The target is a cysteine-rich CPXCG protein from Bacillales. Its binding site centres on a pair of strands, flanked by loops and one side of a helix.

Target sequence: MSSFEHTLPYDRMMGDVYVPECPFCETENVLTPMTERDYQQGCEEIKTRLVMPCCNGKLVIEKIDGDYFWTTEAVRKNQ

Starting nanobody: QVQLVESGGGLVQAGGSLRLSCAASGNISGAINVGWYRQTPGSQRELVATIFKRYGGYAGNTNYVDSVKGRFTISGDNAKNTVYLQMSSLKPEDTAVYYCNLQPAYTYSASIDDYWGQGTQVTVSS

Folding the sequences together gives this model.
């Protein structure tokens, strides 16, 4: 069963982690405060919390794979 | 453990200025979101301003409530572990207890509590 509502796309560039669009305020290309170490920890399925610098919105991330942050709360809107 | 101590509050006439300071002590590692909140009796705490600290210091990621934009400026001094709120063109409605808040920006626990100072009173007379 798809959990599409709980996936947030991200990009990595030179050790930085970006979110193309903030799910709370829709700001584009948000540089997250995550380090390379933080990214590797999220890939180990350790639950984490991220504060978005654009709006102070808070995400609880269950895990990170190559394509998505997997979030505890839904972060996508209906089509 | 982090401790926050506010200072700089007081009584000021409308149109005046104050600078609040929030000094942080203890182990502060990683990125943090530091901010000022204010509260009047009978109301919930209201966000006033926040600033993100990344590696190397305080970058330009700031957020302000609309009612203070253009009048208040938040800034940070990484060497002193201190965040400032420069308050200008003060109005009687700015009267409140101002609290410093520090949120770790990325944590390995979904429910880590924020750190709060004891608050500093700002009173703006007309």
């Amino acid at each position: 069963m798809s959990s599409f509502e709980h996936t947030l796309p991200y990009d990595r560039m030179m050790g930085d982690v970006y979110v193309p669009e903030c799910p709370f305020c829709e700001t584009e290309n948000v540089l997250t405060p995550m380090t390379e170490r933080d990214y590797q920890q999220g890939c180990e399925e350790i639950k984490t919390r991220l504060v978005m610098p654009c709006c102070n919105g808070k995400l609880v991330i269950e895990k990170i794979d190559g394509d998505y942050f997997w979030t505890t709360e839904a972060v996508r809107k209906n089509q | 453990q982090v401790q926050l101590v506010e200072s700089g509050g007081g009584l000021v006439q409308a149109g005046g200025s104050l600078r609040l300071s929030c000094a942080a002590s203890g182990n502060i590692s990683g990125a943090i979101n530091v901010g000022w909140y204010r509260q009047t009796p009978g109301s919930q705490r209201e966000l006033v301003a926040t600033i993100f600290k990344r590696y190397g210091g305080y970058a330009g990621n700031t957020n302000y409530v609309d009612s203070v934009k253009g009048r208040f400026t938040i800034s940070g001094d990484n060497a002193k572990n201190t965040v400032y709120l420069q308050m200008s063109s003060l109005k009687p409605e700015d009267t409140a207890v101002y609290y410093c808040n520090l949120q770790p920006a990325y944590t390995y626990s979904a429910s880590i509590d924020d750190y709060w100072g004891q608050g500093t009173q700002v009173t703006v007379s007309s």

Structures and effects on binding alike are computed here, not measured. Numbering runs sequentially along each chain. Changes are always in the binder, and each variant is compared with its parent, the best design so far.

Problem: Is Y106K+S109G+I112K likely to make the binder stickier? In CDR3, Y106 lies against target M34, D38 and L50 and hydrogen-bonds to target T48. S109 grazes target K47 and R49, and the I112 backbone bonds to the latter.

Solution: No, likely far less sticky. No reliable pose emerges, perhaps because the lysines replace hydrophobic surface with positive charge near target R49.

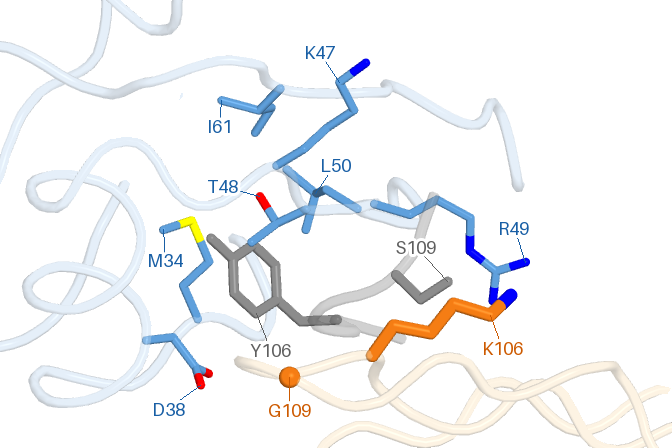
Y106K+S109G overlaid on the parent's pose near target M34, D38 and R49, with old side chains gray, new ones orange and target residues blue. The close-ups each come from a single predicted structure, whose polar contacts are dashed; some don't hold up in repeat predictions, and the text doesn't count them.

Problem: Could Q103A+T107D cost the binder some grip? In CDR3, Q103 brushes target R49, V51 and K58, while T107 pairs backbone to backbone with target R49.

Solution: Yes, the predicted grip loosens greatly, and the binder's placement is uncertain. Aspartate suits strands less than threonine does, which may disturb the pairing.

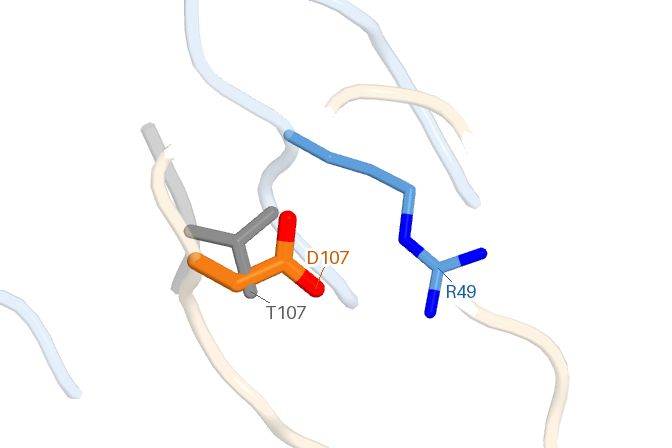
T107D beside target R49.

Problem: Does the Y106W+Y108M+A110W variant hold on as well as its parent? Y106 covers target M34 and T48, Y108 hydrogen-bonds to target D38, and A110 rests on target K47 and V60.

Solution: No, it is predicted to hold far less well, with no dependable pose. The tryptophans may crowd CDR3, and methionine cannot supply tyrosine's hydroxyl.

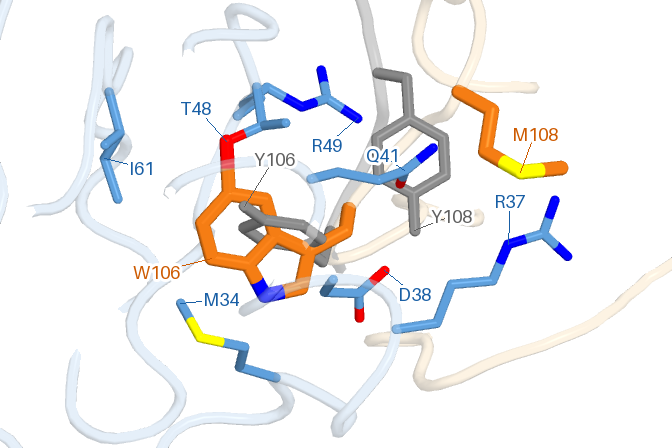
Y106W+Y108M near target M34, D38, Q41 and T48.

Problem: Would T50L+I112V hurt how this binder sticks? T50, in CDR2, hydrogen-bonds to target N56, and I112 meets target R49 through its backbone.

Solution: No, it is predicted to help, and this variant becomes the parent. The leucine settles against target C55 and N56, while V112 keeps the backbone bond. Binder N33 and Y37 gain hydrogen bonds to target M52 and N56 respectively, though binder R54 loses its bonds to the target backbone. Closer packing on the cysteine loop is a plausible reason, but neither change is tested alone.

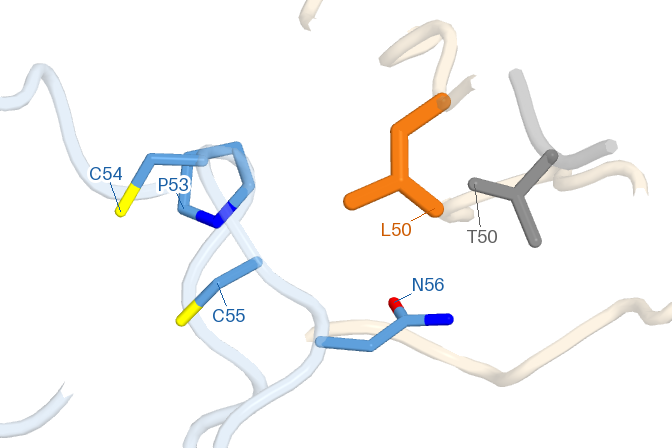
T50L beside target P53, C54, C55 and N56.

Problem: Verdict on A105L+A110I+D114R? In CDR3, A105 touches target P33 and pairs with the backbone of target V51. A110 meets target V60, and D114 skims target R49 and K58.

Solution: Strongly detrimental in the prediction, with no settled pose. Leucine may be too large for the paired strands, and arginine may repel the target's basic residues.

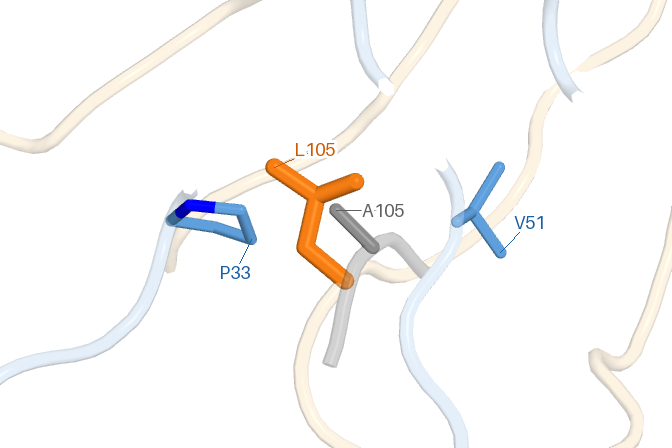
A105L overlaid on the parent's pose by target P33 and V51.

Problem: Does T107N+Y108D undermine what the parent does well? T107 pairs with target R49, while Y108 hydrogen-bonds to target D38 and Q41 and leans on target I46 and T48.

Solution: Yes, it severely undermines predicted binding, and the pose is unresolved. Aspartate gives up the ring's packing and could repel target D38.

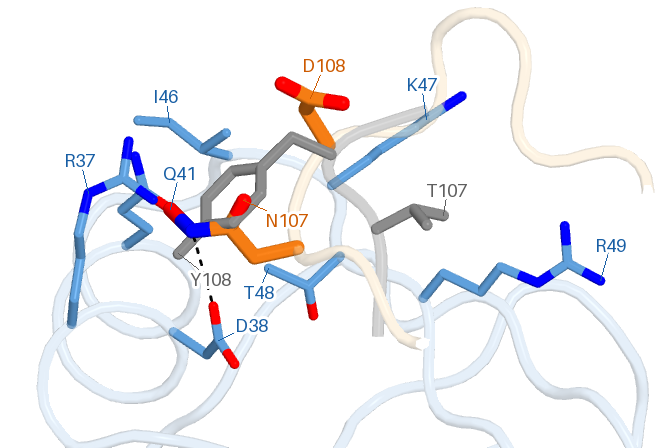
T107N+Y108D near target D38, Q41, T48 and R49.

Problem: Is P104Q+V112Q likely to make the binder stickier? Both CDR3 residues make backbone hydrogen bonds to target R49.

Solution: No, likely much less sticky, and no trustworthy pose results. Glutamine could make the same bonds, so the cause may be the loss of proline's rigidity or valine's hydrophobic surface.

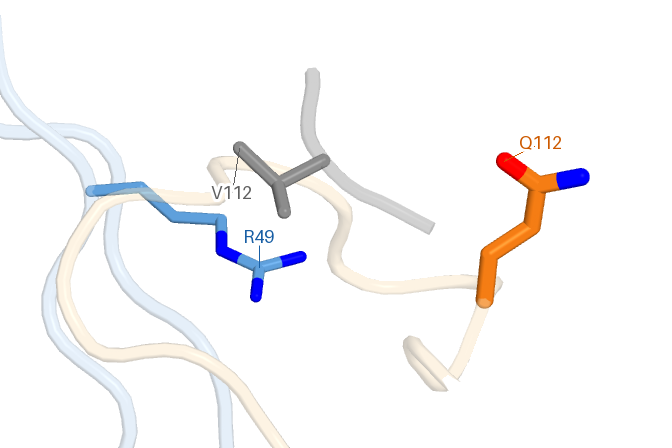
V112Q overlaid on the parent's pose by target R49.

Problem: Could A31Y+N33M cost the binder some grip? In CDR1, A31 touches target P33, while N33 rests on target P53 and hydrogen-bonds to target N56 and the M52 backbone.

Solution: Yes, the modelled grip loosens sharply, leaving the pose in doubt. Methionine cannot reproduce asparagine's bonds, and tyrosine may not fit alanine's space.

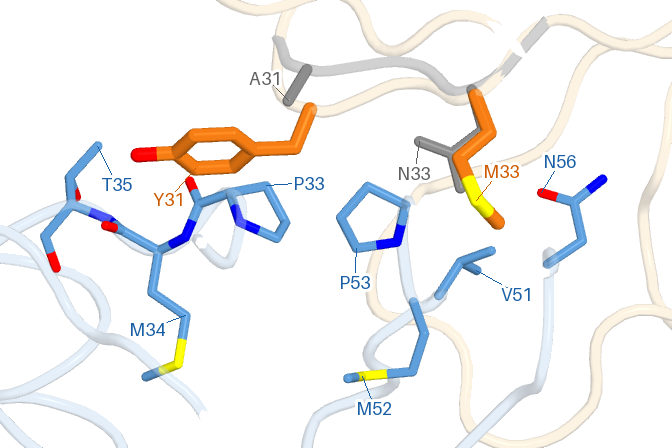
A31Y+N33M overlaid on the parent's pose near target P33, M52 and N56.

Problem: Does the N33L+R54Y+T107Y variant hold on as well as before? N33 bonds to target M52 and N56, R54 in CDR2 forms a salt bridge with target D16, and T107 pairs with target R49.

Solution: No, it is expected to hold less well. Y107 keeps the pairing, but L33 only rests on target V51, and Y54 finds no lasting partner. The lost polar contacts probably outweigh the new packing.

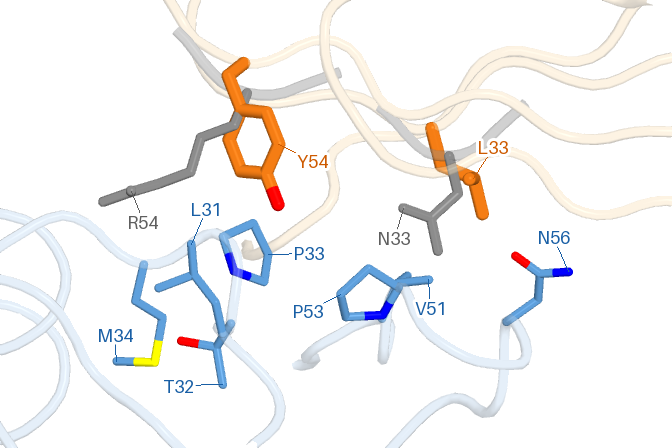
N33L+R54Y near target L31, V51 and N56.

Problem: Would S29D+L50T+Q103A hurt binding? S29 in CDR1 has no regular contact, binder L50 lies against target C55 and N56, and Q103 hydrogen-bonds to target K58.

Solution: Yes, it is predicted to hurt badly. D29 stays unengaged, T50 bonds to the backbone of target P53, and A103 touches target V51. Binder N33 loses its bond to target M52, suggesting that leucine helps seat that region, although the other changes may contribute.

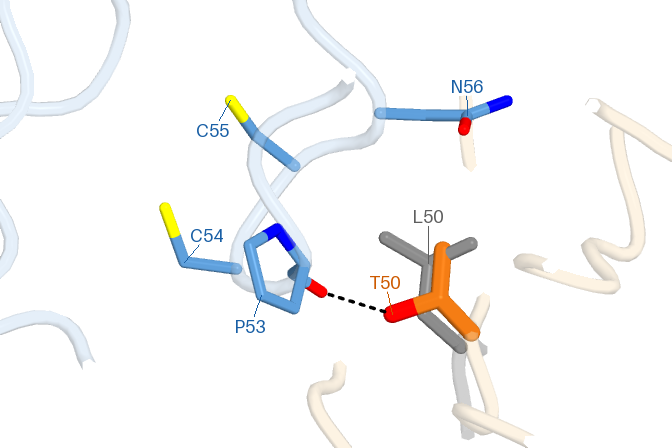
L50T beside target P53, C55 and N56.

Problem: Verdict on N33F+A105R? N33 bonds to target M52 and N56, and A105 sits against target P33 while pairing with target V51.

Solution: Highly detrimental, as computed, with no credible pose. Both replacements are much larger and may push the backbones apart.

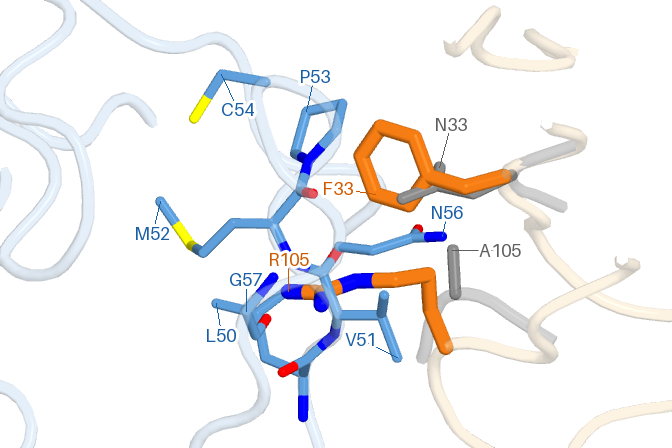
N33F+A105R overlaid on the parent's pose near target V51, M52 and N56.

Problem: Does R54W+A105V+Y106K undermine the parent's strengths? R54 bridges to target D16, A105 pairs with target V51, and Y106 lies among target P33, M34, D38, T48 and L50.

Solution: Yes, predicted binding falls steeply, and the binder cannot be placed reliably. Possible causes are the missing salt bridge, crowding by valine, and lysine's charge on a partly hydrophobic patch.

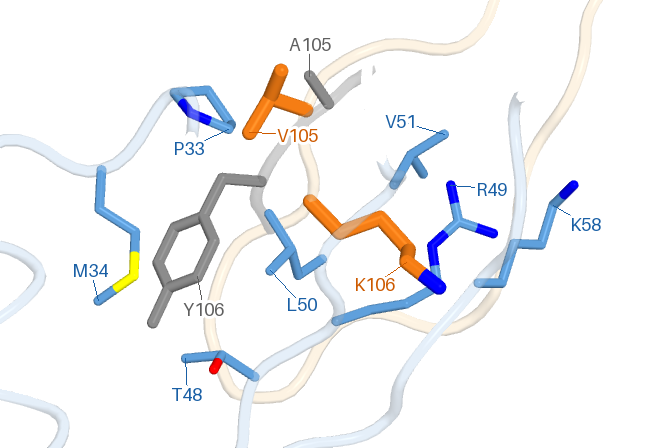
A105V+Y106K overlaid on the parent's pose near target P33, M34 and V51.

Problem: Is Y106L+A110D+V112W likely to make the binder stickier? Y106 covers the patch around target M34 and bonds to target T48, A110 touches target V60, and V112 makes a backbone bond to target R49.

Solution: Yes, likely far stickier, and this variant becomes the parent. W112 spreads across target R49, L50, V51, K58, L59 and V60. L106 retains most of tyrosine's packing, and the S109 and D110 backbones now bond to target R49. The broad indole covering both strands is a likely reason, though its share is not isolated.

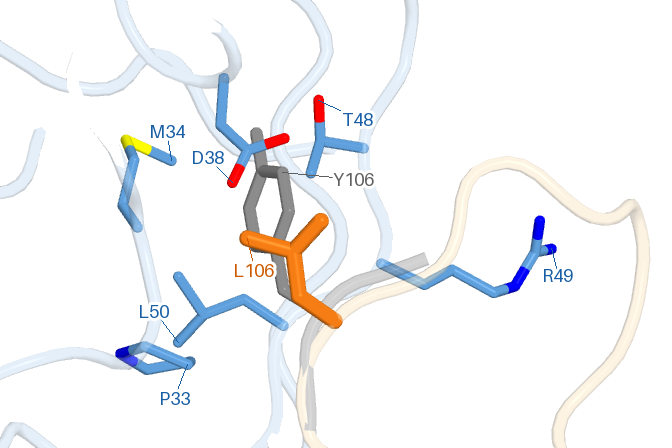
Y106L among target P33, M34, D38 and T48.

Problem: Could N33V+R54V+W112D cost the binder some grip? N33 bonds to target M52 and N56, R54 bridges to target D16, and W112 spans the target's strands.

Solution: Yes, the predicted grip is far looser. V33 touches target V51, V54 has no stable contact, and D112 merely grazes target K58. A new salt bridge from binder D110 to target R49 apparently cannot repay the lost packing and polar bonds.

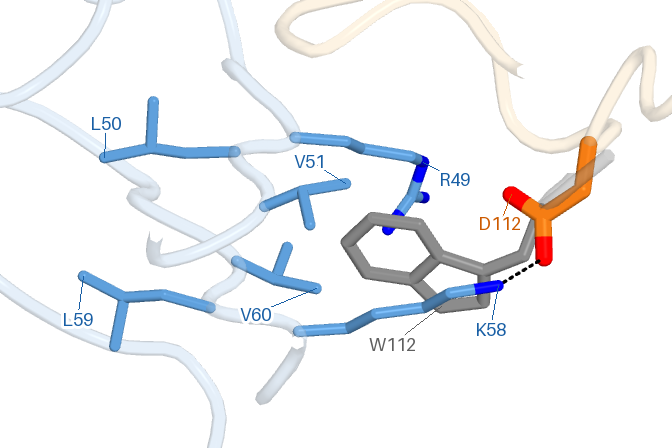
W112D by target R49, V51, K58 and V60.

Problem: Does the N33R+L50F+S111G variant hold on as well as its parent? Binder N33 and L50 both engage the loop around target N56, while S111 in CDR3 brushes target R49.

Solution: No, it is modelled to hold less well. R33 and F50 still reach target N56, but their positions lose contact with target M52, P53 and C55. Binder Y37 loses its hydrogen bond and R54 its salt bridge. The larger side chains probably fit this loop less closely.

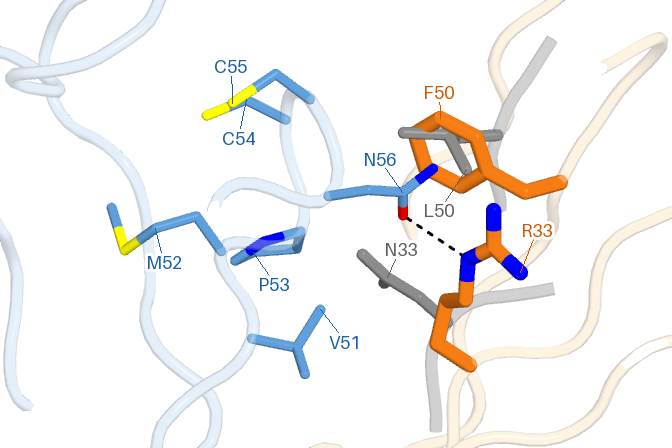
N33R+L50F near target M52, P53, C55 and N56.

Problem: Would F52W+R54L+Q103L hurt how the binder sticks? F52 in CDR2 rests on target P33 and P53, R54 engages target D16 and L31, and Q103 touches target V51.

Solution: Yes, it is predicted to hurt. L103 adds contact with target K58, but W52 keeps only target P53, and L54 disengages. The loss of the salt bridge and of packing on target P33 may explain the decline.

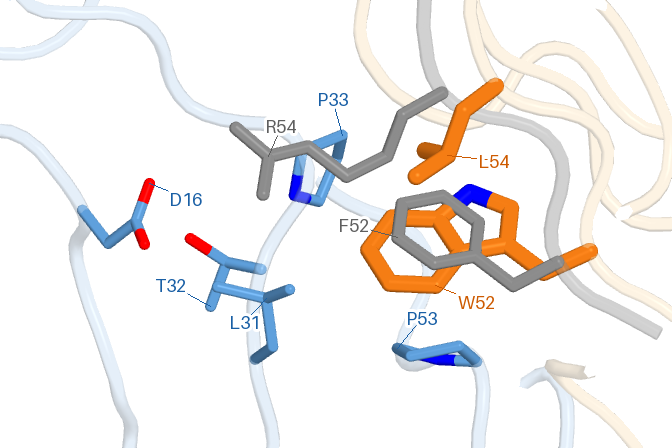
F52W+R54L near target D16, L31, P33 and P53.

Problem: Verdict on F52Y+R54Y+Y108L? F52 meets target P33 and P53, R54 bridges to target D16, and Y108 bonds to target D38 while touching target Q41, I46 and T48.

Solution: Very detrimental, by prediction. Y52 keeps both prolines, Y54 touches only target L31, and L108 retains just target I46 and T48. Leaving target D16 and D38 without these polar partners is a probable cause.

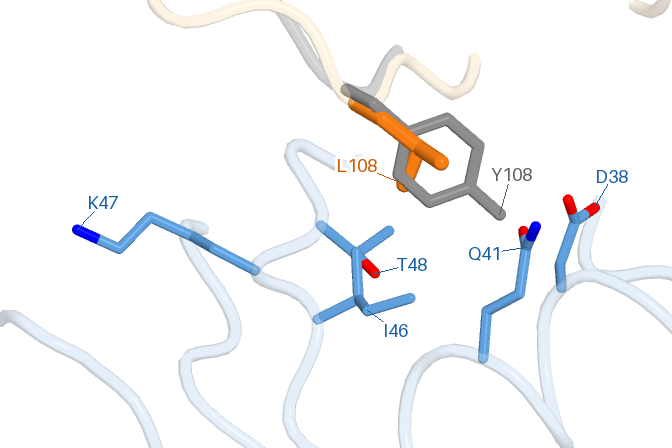
Y108L near target D38, Q41, I46 and T48.

The best design overall carries T50L+Y106L+A110D+I112W relative to the start, and is predicted to bind far better.

Final sequence: QVQLVESGGGLVQAGGSLRLSCAASGNISGAINVGWYRQTPGSQRELVALIFKRYGGYAGNTNYVDSVKGRFTISGDNAKNTVYLQMSSLKPEDTAVYYCNLQPALTYSDSWDDYWGQGTQVTVSS

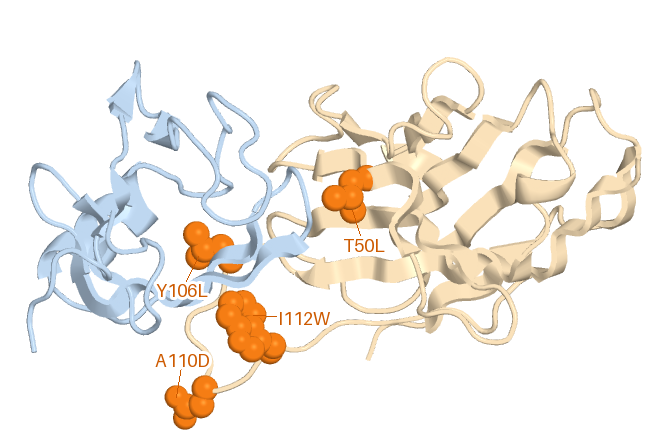
The whole final complex, with the target pale blue, the binder pale orange and side chains that differ from the start as orange spheres.

The predictions favor a binder whose CDR3 pairs with the backbone of target R49 and V51, using a small alanine at 105 and a strand-friendly threonine at 107. Around this pairing they favor tryptophan at 112 across the target's strands, leucine at 106 against target P33 and M34, and tyrosine at 108 to reach target D38. In the other loops, they favor asparagine at 33 for hydrogen bonds, leucine at 50 against target C55, phenylalanine at 52 on the target's prolines, and arginine at 54 opposite target D16.

Because the changes come in groups, each preference is an inference. The poorer predictions argue against extra bulk at binder position 105, lysine at 106, charged or polar side chains at 112, and giving up the polar contacts of binder N33, R54 and Y108.